The target is arabinose 5-phosphate isomerase KdsD from Pseudomonadota, and the sequence modelled, which may be one domain of it, is: MLVANILGVKGTEVMTVRPADTVRNVARRLVQENVGALVVSSGGNTLDGIISERDISRGVAMYGENICSLRVSDLMTQGVVTCAPDDAISDTARVMTERRIRHIPVKDGARIVGIISIGDILKYRLDEVMLETRVLRDIAMVSR
The binder is an 82-residue miniprotein, and its starting sequence is: NHKKEEEEEEEEEKEKEAEILQQLLKEVDEAHRKALRYFVKFLDAQENGKSPNTDEVVKFLQKAQDLEDAYFDEIEKFLAKQ

Folding the sequences together gives this model.
């Protein structure tokens, strides 16, 4: 099961914000779009980072009321781990679990083609585990 | 048949585990959404010339983070079983 399988279900539109956008604007956009994270891009296929509900919570804890004067670039996660459409979801899930991240951008070469969540992967992984268990059981019965 | 009965039993157990994990993830997502809605309400109050504080927002955001940490402990165990 590949990352591309999740993208096929979710579509290919990528919601982005700019590094210079305000924290106010991104917080409202997360609520409006009902998403936990957005890609930060200064333009084109540039991946500057990711901004998430978690980044905002850390910002509120660190800056208190002053968070309202900050920009996305002040809170975003940089150096973002990415995955590719032909990556296995099991490998992607391992990375996300090890790094305790809920969202991961998907890149196809230089292009940002989506963002997937641990919830998306968990759903597919649970379905895969259930199918895999039945197949392994059938093989064991045949093989002695 | 014993083989059919074993397969049905294991499938049911995996489905129950999947449902529990999906519900826990839903709780994490709902906690984060709640905290974010309170933060937006804080922003709105500030823009209307009021002097809100961040205590309630910080409390809800911390609770959401605590649930997320607990969730990652559980999903790590589940994925390790496979």
């Amino acid at each position: 099961m590949l990352v591309a399988n999740i993208l096929g279900v979710k579509g290919t539109e990528v919601m982005t914000v700019r590094p210079a956008d305000t924290v106010r604007n991104v917080a409202r956009r997360l609520v409006q779009e009902n998403v936990g994270a957005l890609v930060v891009s200064s333009g084109g296929n540039t991946l500057d980072g990711i901004i998430s509900e978690r980044d905002i919570s850390r910002g509120v804890a660190m800056y208190g009321e002053n968070i309202c004067s900050l920009r996305v670039s002040d809170l975003m996660t940089q150096g973002v781990v990415t995955c590719a459409p032909d990556d296995a979801i099991s490998d992607t899930a391992r990375v996300m679990t090890e790094r305790r991240i809920r969202h991961i951008p998907v890149k196809d070469g230089a292009r940002i083609v989506g963002i997937i969540s641990i919830g998306d992967i968990l759903k597919y992984r649970l379905d895969e585990v259930m199918l895999e268990t039945r197949v392994l059981r059938d093989i064991a019965m045949v093989s002695r | 048949n014993h083989k059919k009965e074993e397969e049905e039993e294991e499938e049911e157990e995996k489905e129950k585990e999947a449902e529990i994990l999906q519900q826990l993830l839903k709780e994490v997502d709902e906690a984060h959404r709640k905290a974010l809605r309170y933060f937006v309400k804080f922003l709105d109050a500030q823009e209307n010339g009021k002097s809100p504080n961040t205590d309630e927002v910080v409390k809800f955001l911390q609770k959401a983070q605590d649930l997320e940490d607990a969730y990652f402990d559980e999903i790590e165990k589940f994925l390790a079983k496979q």
Every structure and every statement about binding here comes from computation, not from an experiment.

The first design changed arginine 33 to tryptophan, in the binder's first helix. It was a poorer predicted binder than the starting design, which therefore remained the working design. Arg33 had made a hydrogen bond to the target's Asn34, whereas Trp33 could not be placed with confidence. Perhaps a bulky, mostly nonpolar ring is a weak substitute for a charged, polar side chain beside an asparagine.

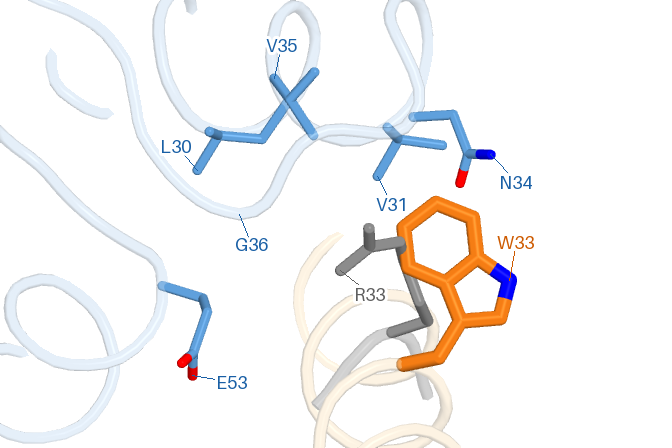
Arginine 33 to tryptophan in the binder, with Leu30, Val31, Asn34, Val35, Gly36 and Glu53 of the target. Only one of the repeated predictions is pictured each time, with dashes for its possible hydrogen bonds; some don't hold up in repeat predictions, and the text doesn't count them.

The second design made a different mutation at the same place, arginine 33 to lysine. It was predicted to bind about as well as the working design, which was kept. Lys33 still formed a hydrogen bond to the target's Asn34, as Arg33 had. Both side chains are long, positively charged and able to hydrogen bond, which probably explains why the swap mattered so little.

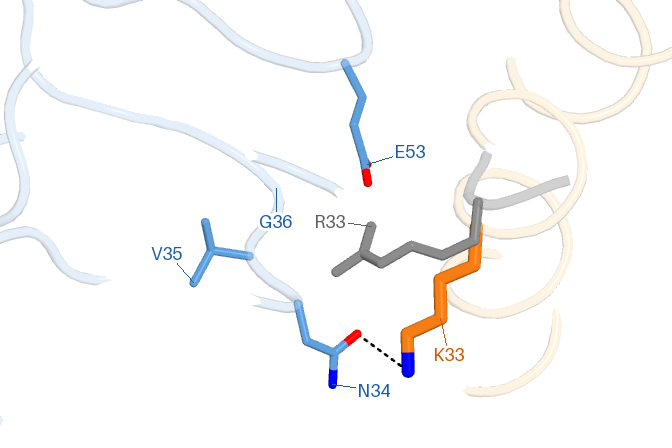
Arginine 33 to lysine in the binder, with Asn34, Val35, Gly36 and Glu53 of the target.

Next came leucine 43 to aspartate, further along the first helix. This design was a poorer predicted binder, and the mutation was dropped. Leu43 had rested against the target's Arg24 and Cys68, but Asp43 had no confidently predicted position. An acid might have been expected to suit the nearby arginine. The likelier lesson is that a short, charged side chain could not replace leucine's nonpolar contact.

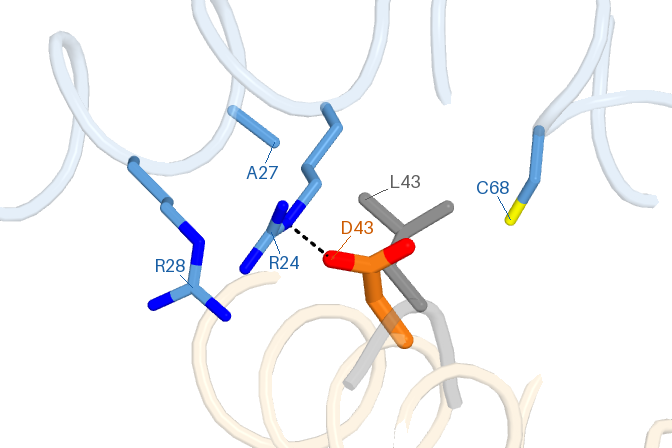
Leucine 43 to aspartate in the binder, with Arg24, Ala27, Arg28 and Cys68 of the target.

The fourth design paired two first-helix mutations, aspartate 29 to tryptophan and phenylalanine 42 to arginine. Together they gave a poorer predicted binder, so neither was carried forward. Asp29 had formed a salt bridge with the target's Arg102, and Phe42 had sat against Glu65 and Cys68. Neither replacement was confidently placed. Tryptophan has no charge to offer Arg102, which may have contributed, but the two mutations were not tested apart.

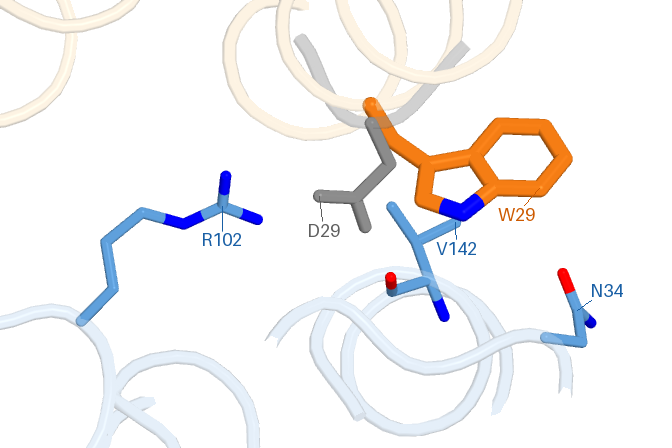
Aspartate 29 to tryptophan in the binder, with Asn34, Arg102 and Val142 of the target.

Phenylalanine 42 to leucine and leucine 43 to isoleucine were then tried together. The result was predicted to bind about as well as the working design, which stayed in place. Leu42 lost the steady contacts that Phe42 had made with the target's Glu65 and Cys68, while Ile43 kept Arg24 but not Cys68. Both new side chains are still nonpolar, which may be why the pair was tolerated despite the thinner contacts.

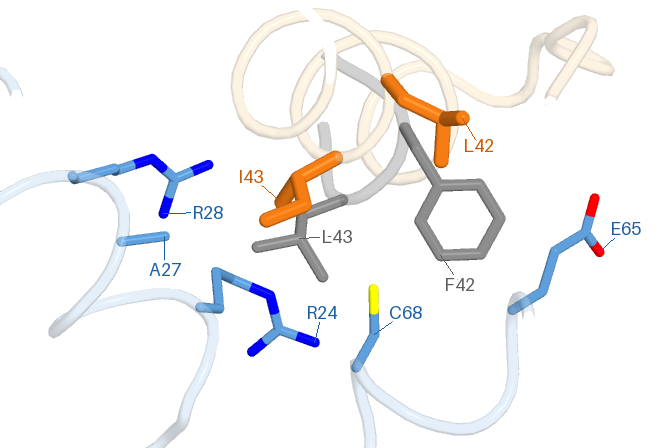
Phenylalanine 42 to leucine and leucine 43 to isoleucine in the binder, with Arg24, Ala27, Arg28, Glu65 and Cys68 of the target.

The sixth design combined alanine 18 to lysine in the first helix, phenylalanine 72 to leucine and leucine 79 to isoleucine in the second, and glutamine 82 to tyrosine in the end loop. As a predicted binder it was much the same, and none of the four was kept. Lys18 held Ala18's contact with the target's Leu126 and added a salt bridge with Asp127. Leu72 kept Arg102 and reached Ile118, but gave up Thr97, Arg100 and Ile101. Residue 79 stayed at the margin. Tyr82 touched Val129, and its backbone bonded to Arg125. Gains and losses may have offset one another, though the model cannot say which mutation did what.

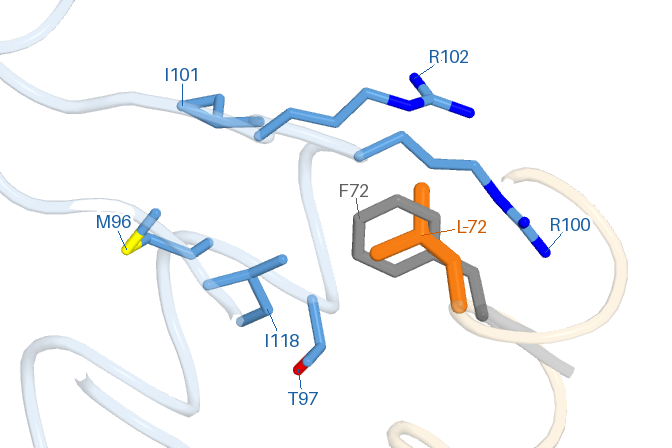
Phenylalanine 72 to leucine in the binder, with Met96, Thr97, Arg100, Ile101, Arg102 and Ile118 of the target.

Leucine 43 to tyrosine was the single mutation in the seventh design. It was predicted to bind about equally well, and the working design did not change. Tyr43 retained Leu43's contacts with the target's Arg24 and Cys68 and added a hydrogen bond to the backbone of Cys68. Tyrosine offers both an aromatic ring and a polar group, so it seems to suit this mixed spot. Nearby, however, Glu47 lost its salt bridge with Arg28, which may have cancelled the gain.

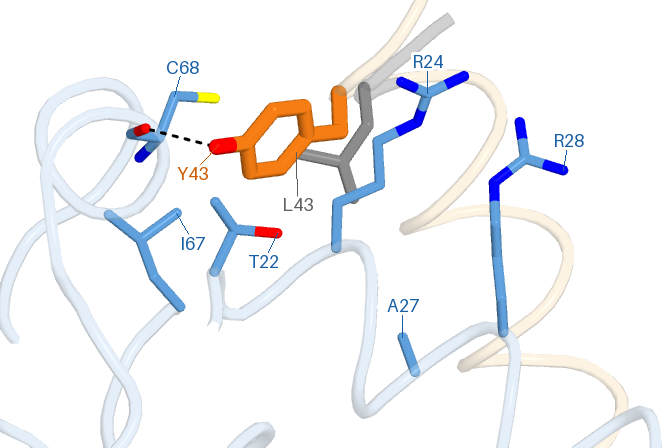
Leucine 43 to tyrosine in the binder, with Thr22, Arg24, Ala27, Arg28, Ile67 and Cys68 of the target.

The eighth design carried glutamate 47 to lysine in the first helix, with leucine 61 to asparagine, glutamate 68 to aspartate and glutamate 76 to aspartate in the second. It was predicted to bind about as well, and all four were set aside. Glu47 had formed salt bridges with the target's Arg24 and Arg28, while Lys47 only grazed Arg24. Asn61 exchanged contact with Val60 for a hydrogen bond to Ser57. Asp68 and Asp76 kept the salt bridges of the glutamates before them, with Arg54 and Arg102 and with Arg100. The retained acids may have helped the group hold level.

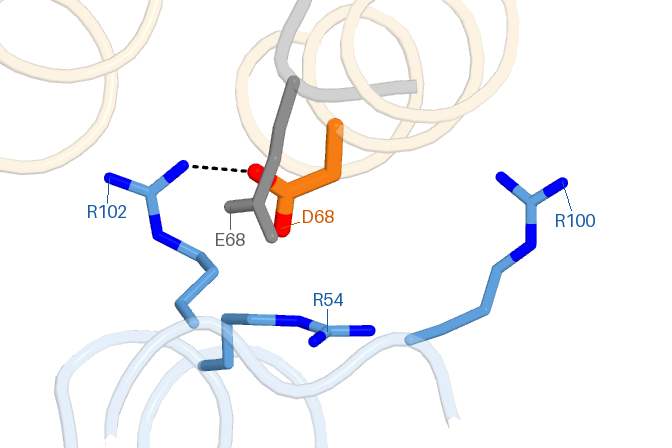
Glutamate 68 to aspartate in the binder, with Arg54, Arg100 and Arg102 of the target.

Another group of four followed: leucine 25 to phenylalanine and phenylalanine 39 to glutamate in the first helix, phenylalanine 78 to tyrosine in the second, and glutamine 82 to arginine in the end loop. This was a poorer predicted binder, and the working design stood. Phe39 had lain among the target's Val23, Ala27, Ile56, Val60 and Ile67. Leu25 had touched Gly119, Phe78 had come close to Leu122, and Gln82 had met Arg125. None of the new side chains was confidently placed. A charged glutamate among so many nonpolar neighbors is a plausible culprit, but the design does not isolate it.

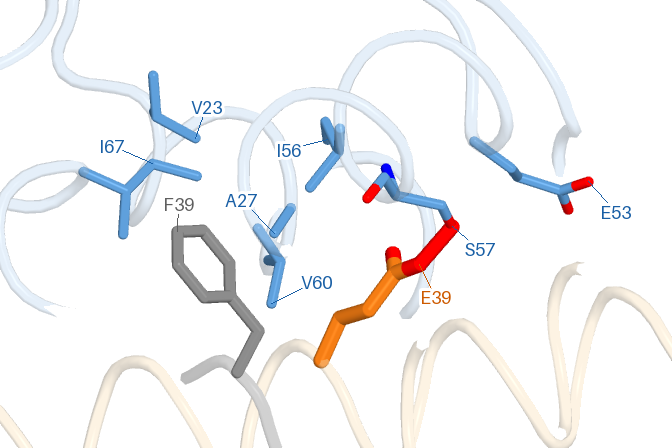
Phenylalanine 39 to glutamate in the binder, with Val23, Ala27, Glu53, Ile56, Ser57, Val60 and Ile67 of the target.

In the tenth design, glutamate 10 became threonine and phenylalanine 42 became isoleucine, both in the first helix. The outcome was no real change in predicted binding, and neither was adopted. Residue 10 had no steady contact with the target before or after. Ile42 lost Phe42's contacts with Glu65 and Cys68, much as leucine had at that position. Small contacts gained nearby, such as Pro52 against Glu65, may have made up for it.

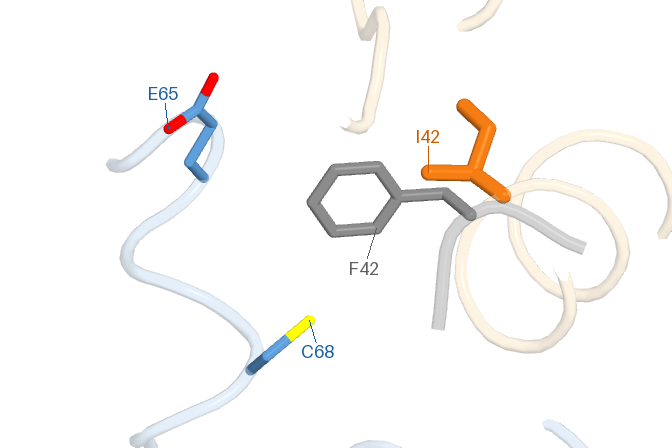
Phenylalanine 42 to isoleucine in the binder, with Glu65 and Cys68 of the target.

The eleventh design joined glutamate 7 to aspartate, near the start of the first helix, with aspartate 73 to valine in the second. It too was predicted to bind about as well, so the working design was retained. Asp7 only brushed the target's Leu136, where Glu7 had made no steady contact. Val73 lost the salt bridge that Asp73 had formed with Arg100, but the binder's Asp69 gained one with the same arginine. That substitution of one acid for another may have softened the loss.

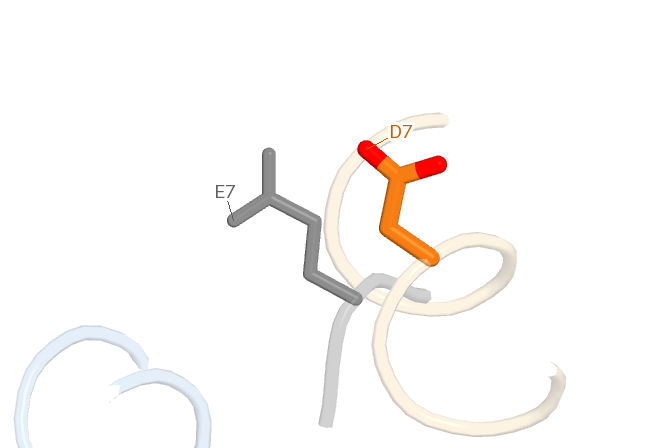
Glutamate 7 to aspartate, with the old binder laid onto the new pose; no target residue is close enough to be drawn.

Glutamine 22 to leucine, in the first helix, was tested alone. This design was a better predicted binder and became the working design. Gln22 had lain only loosely near the target's Leu122, Lys123 and Leu126, whereas Leu22 settled firmly against Leu122. A nonpolar side chain probably suits a leucine neighbor better than a polar amide does.

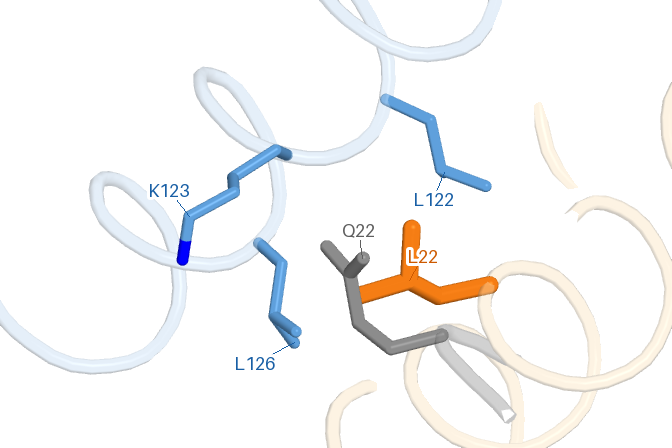
Glutamine 22 to leucine in the binder, with Leu122, Lys123 and Leu126 of the target.

With Leu22 in place, the next design changed alanine 18 to leucine, one turn earlier in the helix. It was again a better predicted binder, and the mutation was carried forward. Ala18 had touched only the target's Leu126, while Leu18 reached Arg125, Leu126 and Val129. The larger nonpolar side chain likely covered more of this greasy patch. The gain came even though the binder's Lys14 now lay near Arg125, a pairing of like charges.

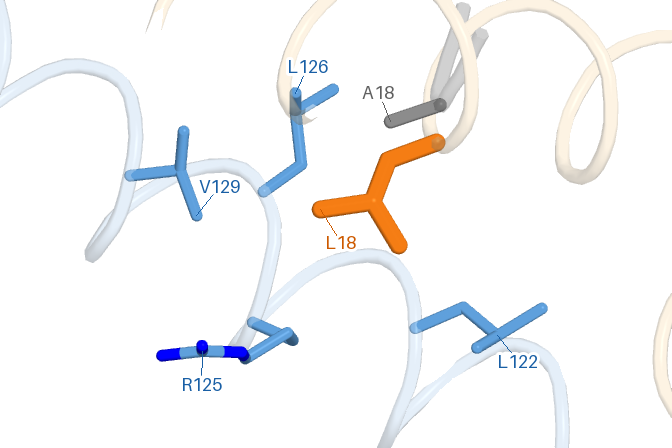
Alanine 18 to leucine in the binder, with Leu122, Arg125, Leu126 and Val129 of the target.

Two first-helix mutations came next, valine 40 to leucine and leucine 43 to tyrosine. The pair gave a better predicted binder, and both joined the working design. Leu40 rested on the target's Ala27 and Arg28, just as Val40 had. Tyr43 kept its contact with Arg24, added Cys68, and bonded to the backbone of Cys68. That extra polar link may have helped, but tyrosine 43 alone had made no difference in the earlier background, so the credit cannot be divided.

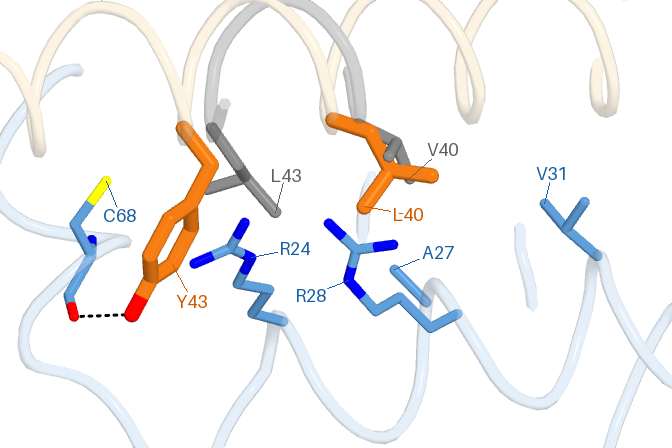
Valine 40 to leucine and leucine 43 to tyrosine in the binder, with Arg24, Ala27, Arg28, Val31 and Cys68 of the target.

The fifteenth design changed phenylalanine 39 to leucine. It was predicted to bind about as well as the working design, which was left alone. Phe39 had touched the target's Val23, Ala27, Ile56, Val60 and Ile67, and of these Leu39 kept only Val60. So large a loss of contact might have been expected to cost more. Leucine's nonpolar character may have been enough to keep the site settled.

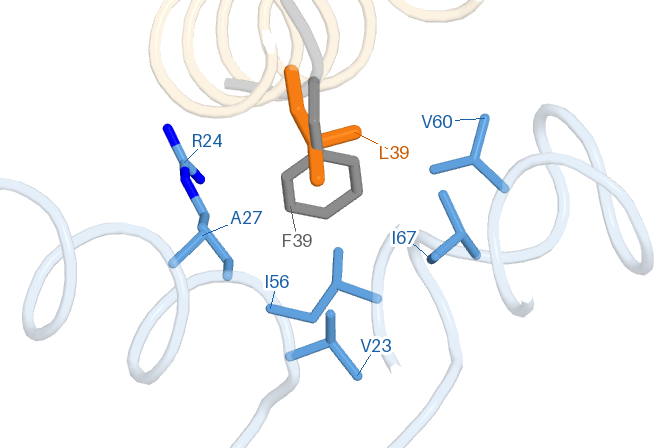
Phenylalanine 39 to leucine in the binder, with Val23, Arg24, Ala27, Ile56, Val60 and Ile67 of the target.

Leucine 24 to isoleucine and histidine 32 to phenylalanine, both in the first helix, were tried together. Predicted binding was about the same, and neither was taken up. Residue 24 made no steady contact in either form. His32 had touched the target's Glu53 and Arg54 and hydrogen bonded with Arg102, while Phe32 rested on Glu53 and Arg102 without that bond. The aromatic ring's contact may have roughly replaced the polar one.

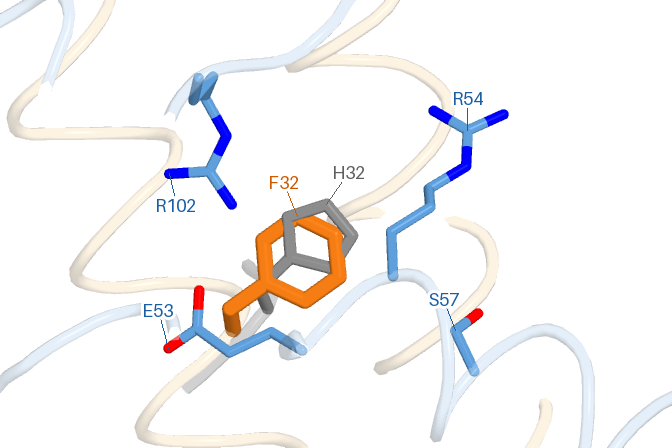
Histidine 32 to phenylalanine in the binder, with Glu53, Arg54, Ser57 and Arg102 of the target.

The seventeenth design changed isoleucine 75 to phenylalanine, in the second helix. It was a poorer predicted binder and was not kept. Ile75 had touched the target's Thr97, Ile118 and Leu122, and Phe75 lost Thr97 while holding the other two. The bigger ring may simply have been too large for this spot, although several contacts elsewhere shifted as well.

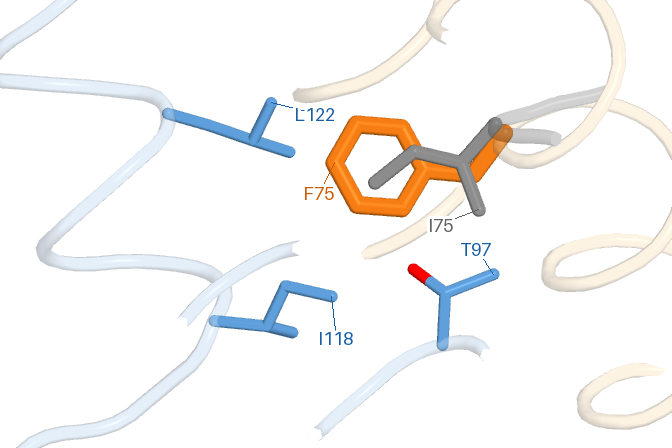
Isoleucine 75 to phenylalanine in the binder, with Thr97, Ile118 and Leu122 of the target.

Four mutations then arrived at once: leucine 36 to methionine in the first helix, glycine 49 to aspartate in the loop between helices, and tyrosine 71 to phenylalanine and isoleucine 75 to leucine in the second helix. Together they made a better predicted binder, and all four entered the working design. Met36 kept the target's Glu53 and Ile56 but lost Ala27, Leu30 and Val31. Asp49 made no steady contact. Phe71 matched Tyr71 against Ile118 and Leu122, and Leu75 kept Thr97 and Ile118 but not Leu122. These contacts do not explain the improvement, nor do they show which mutation produced it.

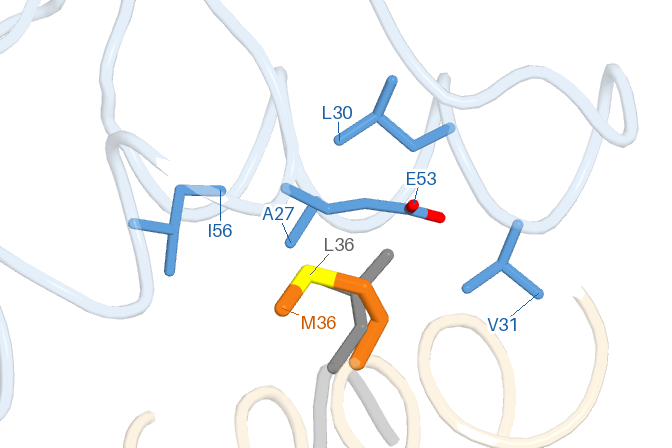
Leucine 36 to methionine in the binder, with Ala27, Leu30, Val31, Glu53 and Ile56 of the target.

The nineteenth design changed glutamate 11 to lysine, early in the first helix. It was predicted to bind about as well, and the working design was unchanged. Glu11 had rested on the target's Glu132 and Leu136, while Lys11 formed a salt bridge with Glu132. The opposite charges make sense as a pair, but the lost contact with Leu136 may have balanced the benefit.

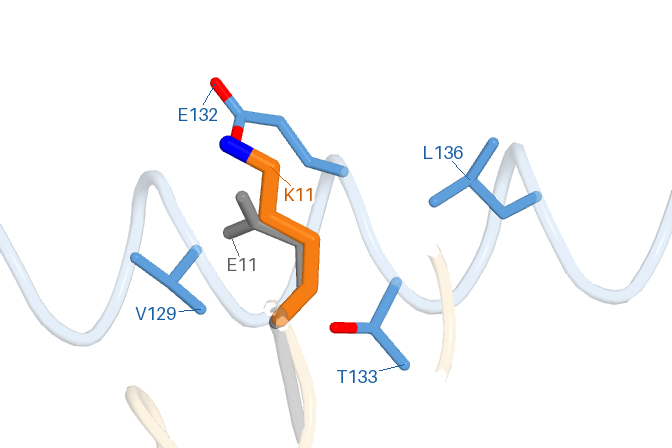
Glutamate 11 to lysine in the binder, with Val129, Glu132, Thr133 and Leu136 of the target.

The best design was therefore the one carrying leucine 18, leucine 22, methionine 36, leucine 40, tyrosine 43, aspartate 49, phenylalanine 71 and leucine 75. It was a far better predicted binder than the starting design, and its sequence is: NHKKEEEEEEEEEKEKELEILLQLLKEVDEAHRKAMRYFLKFYDAQENDKSPNTDEVVKFLQKAQDLEDAFFDELEKFLAKQ

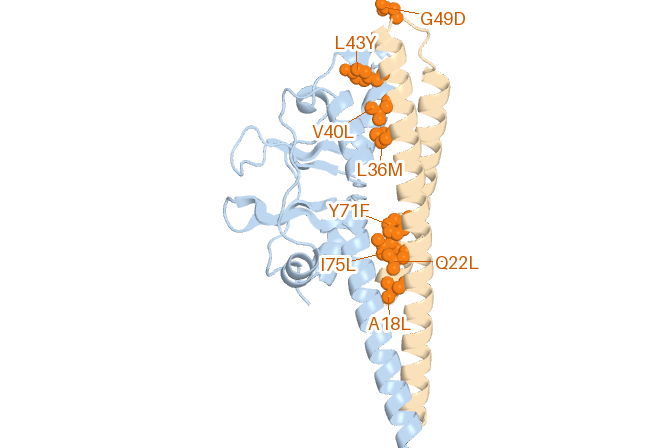
The whole complex, with the target pale blue, the binder pale orange and the side chains that differ from the start shown as orange spheres.

Taken together, the predictions favor a binder that sets nonpolar side chains against the target's nonpolar patches and acids against its arginines. The clearest support is at positions 18 and 22, where leucine helped each time it was tested alone, beside the target's Leu122, Leu126 and Val129. Positions 36, 39 and 40 also call for nonpolar side chains, near Ala27, Ile56 and Val60. Leucine was tolerated at 39, while glutamate there appeared only in a poorer group. Position 42 accepted smaller nonpolar residues, though each came with a partner.

Position 43 favors a side chain that can lie against Arg24 and Cys68. Tyrosine did so, but improved the prediction only alongside leucine 40, and aspartate is best avoided. At 75, leucine belonged to a successful group and phenylalanine alone did worse, so a moderate size looks safer. Position 33 favors a basic residue that can bond to Asn34, not tryptophan.

Acids at 29, 44, 47, 68, 73 and 76 face the target's Arg24, Arg100 and Arg102, and keeping most of them seems prudent. Single losses at 47 and 73 were tolerated within groups, so no one of those two looks indispensable. Finally, more contacts did not always mean better predicted binding, which is a good reason to test mutations singly before crediting them.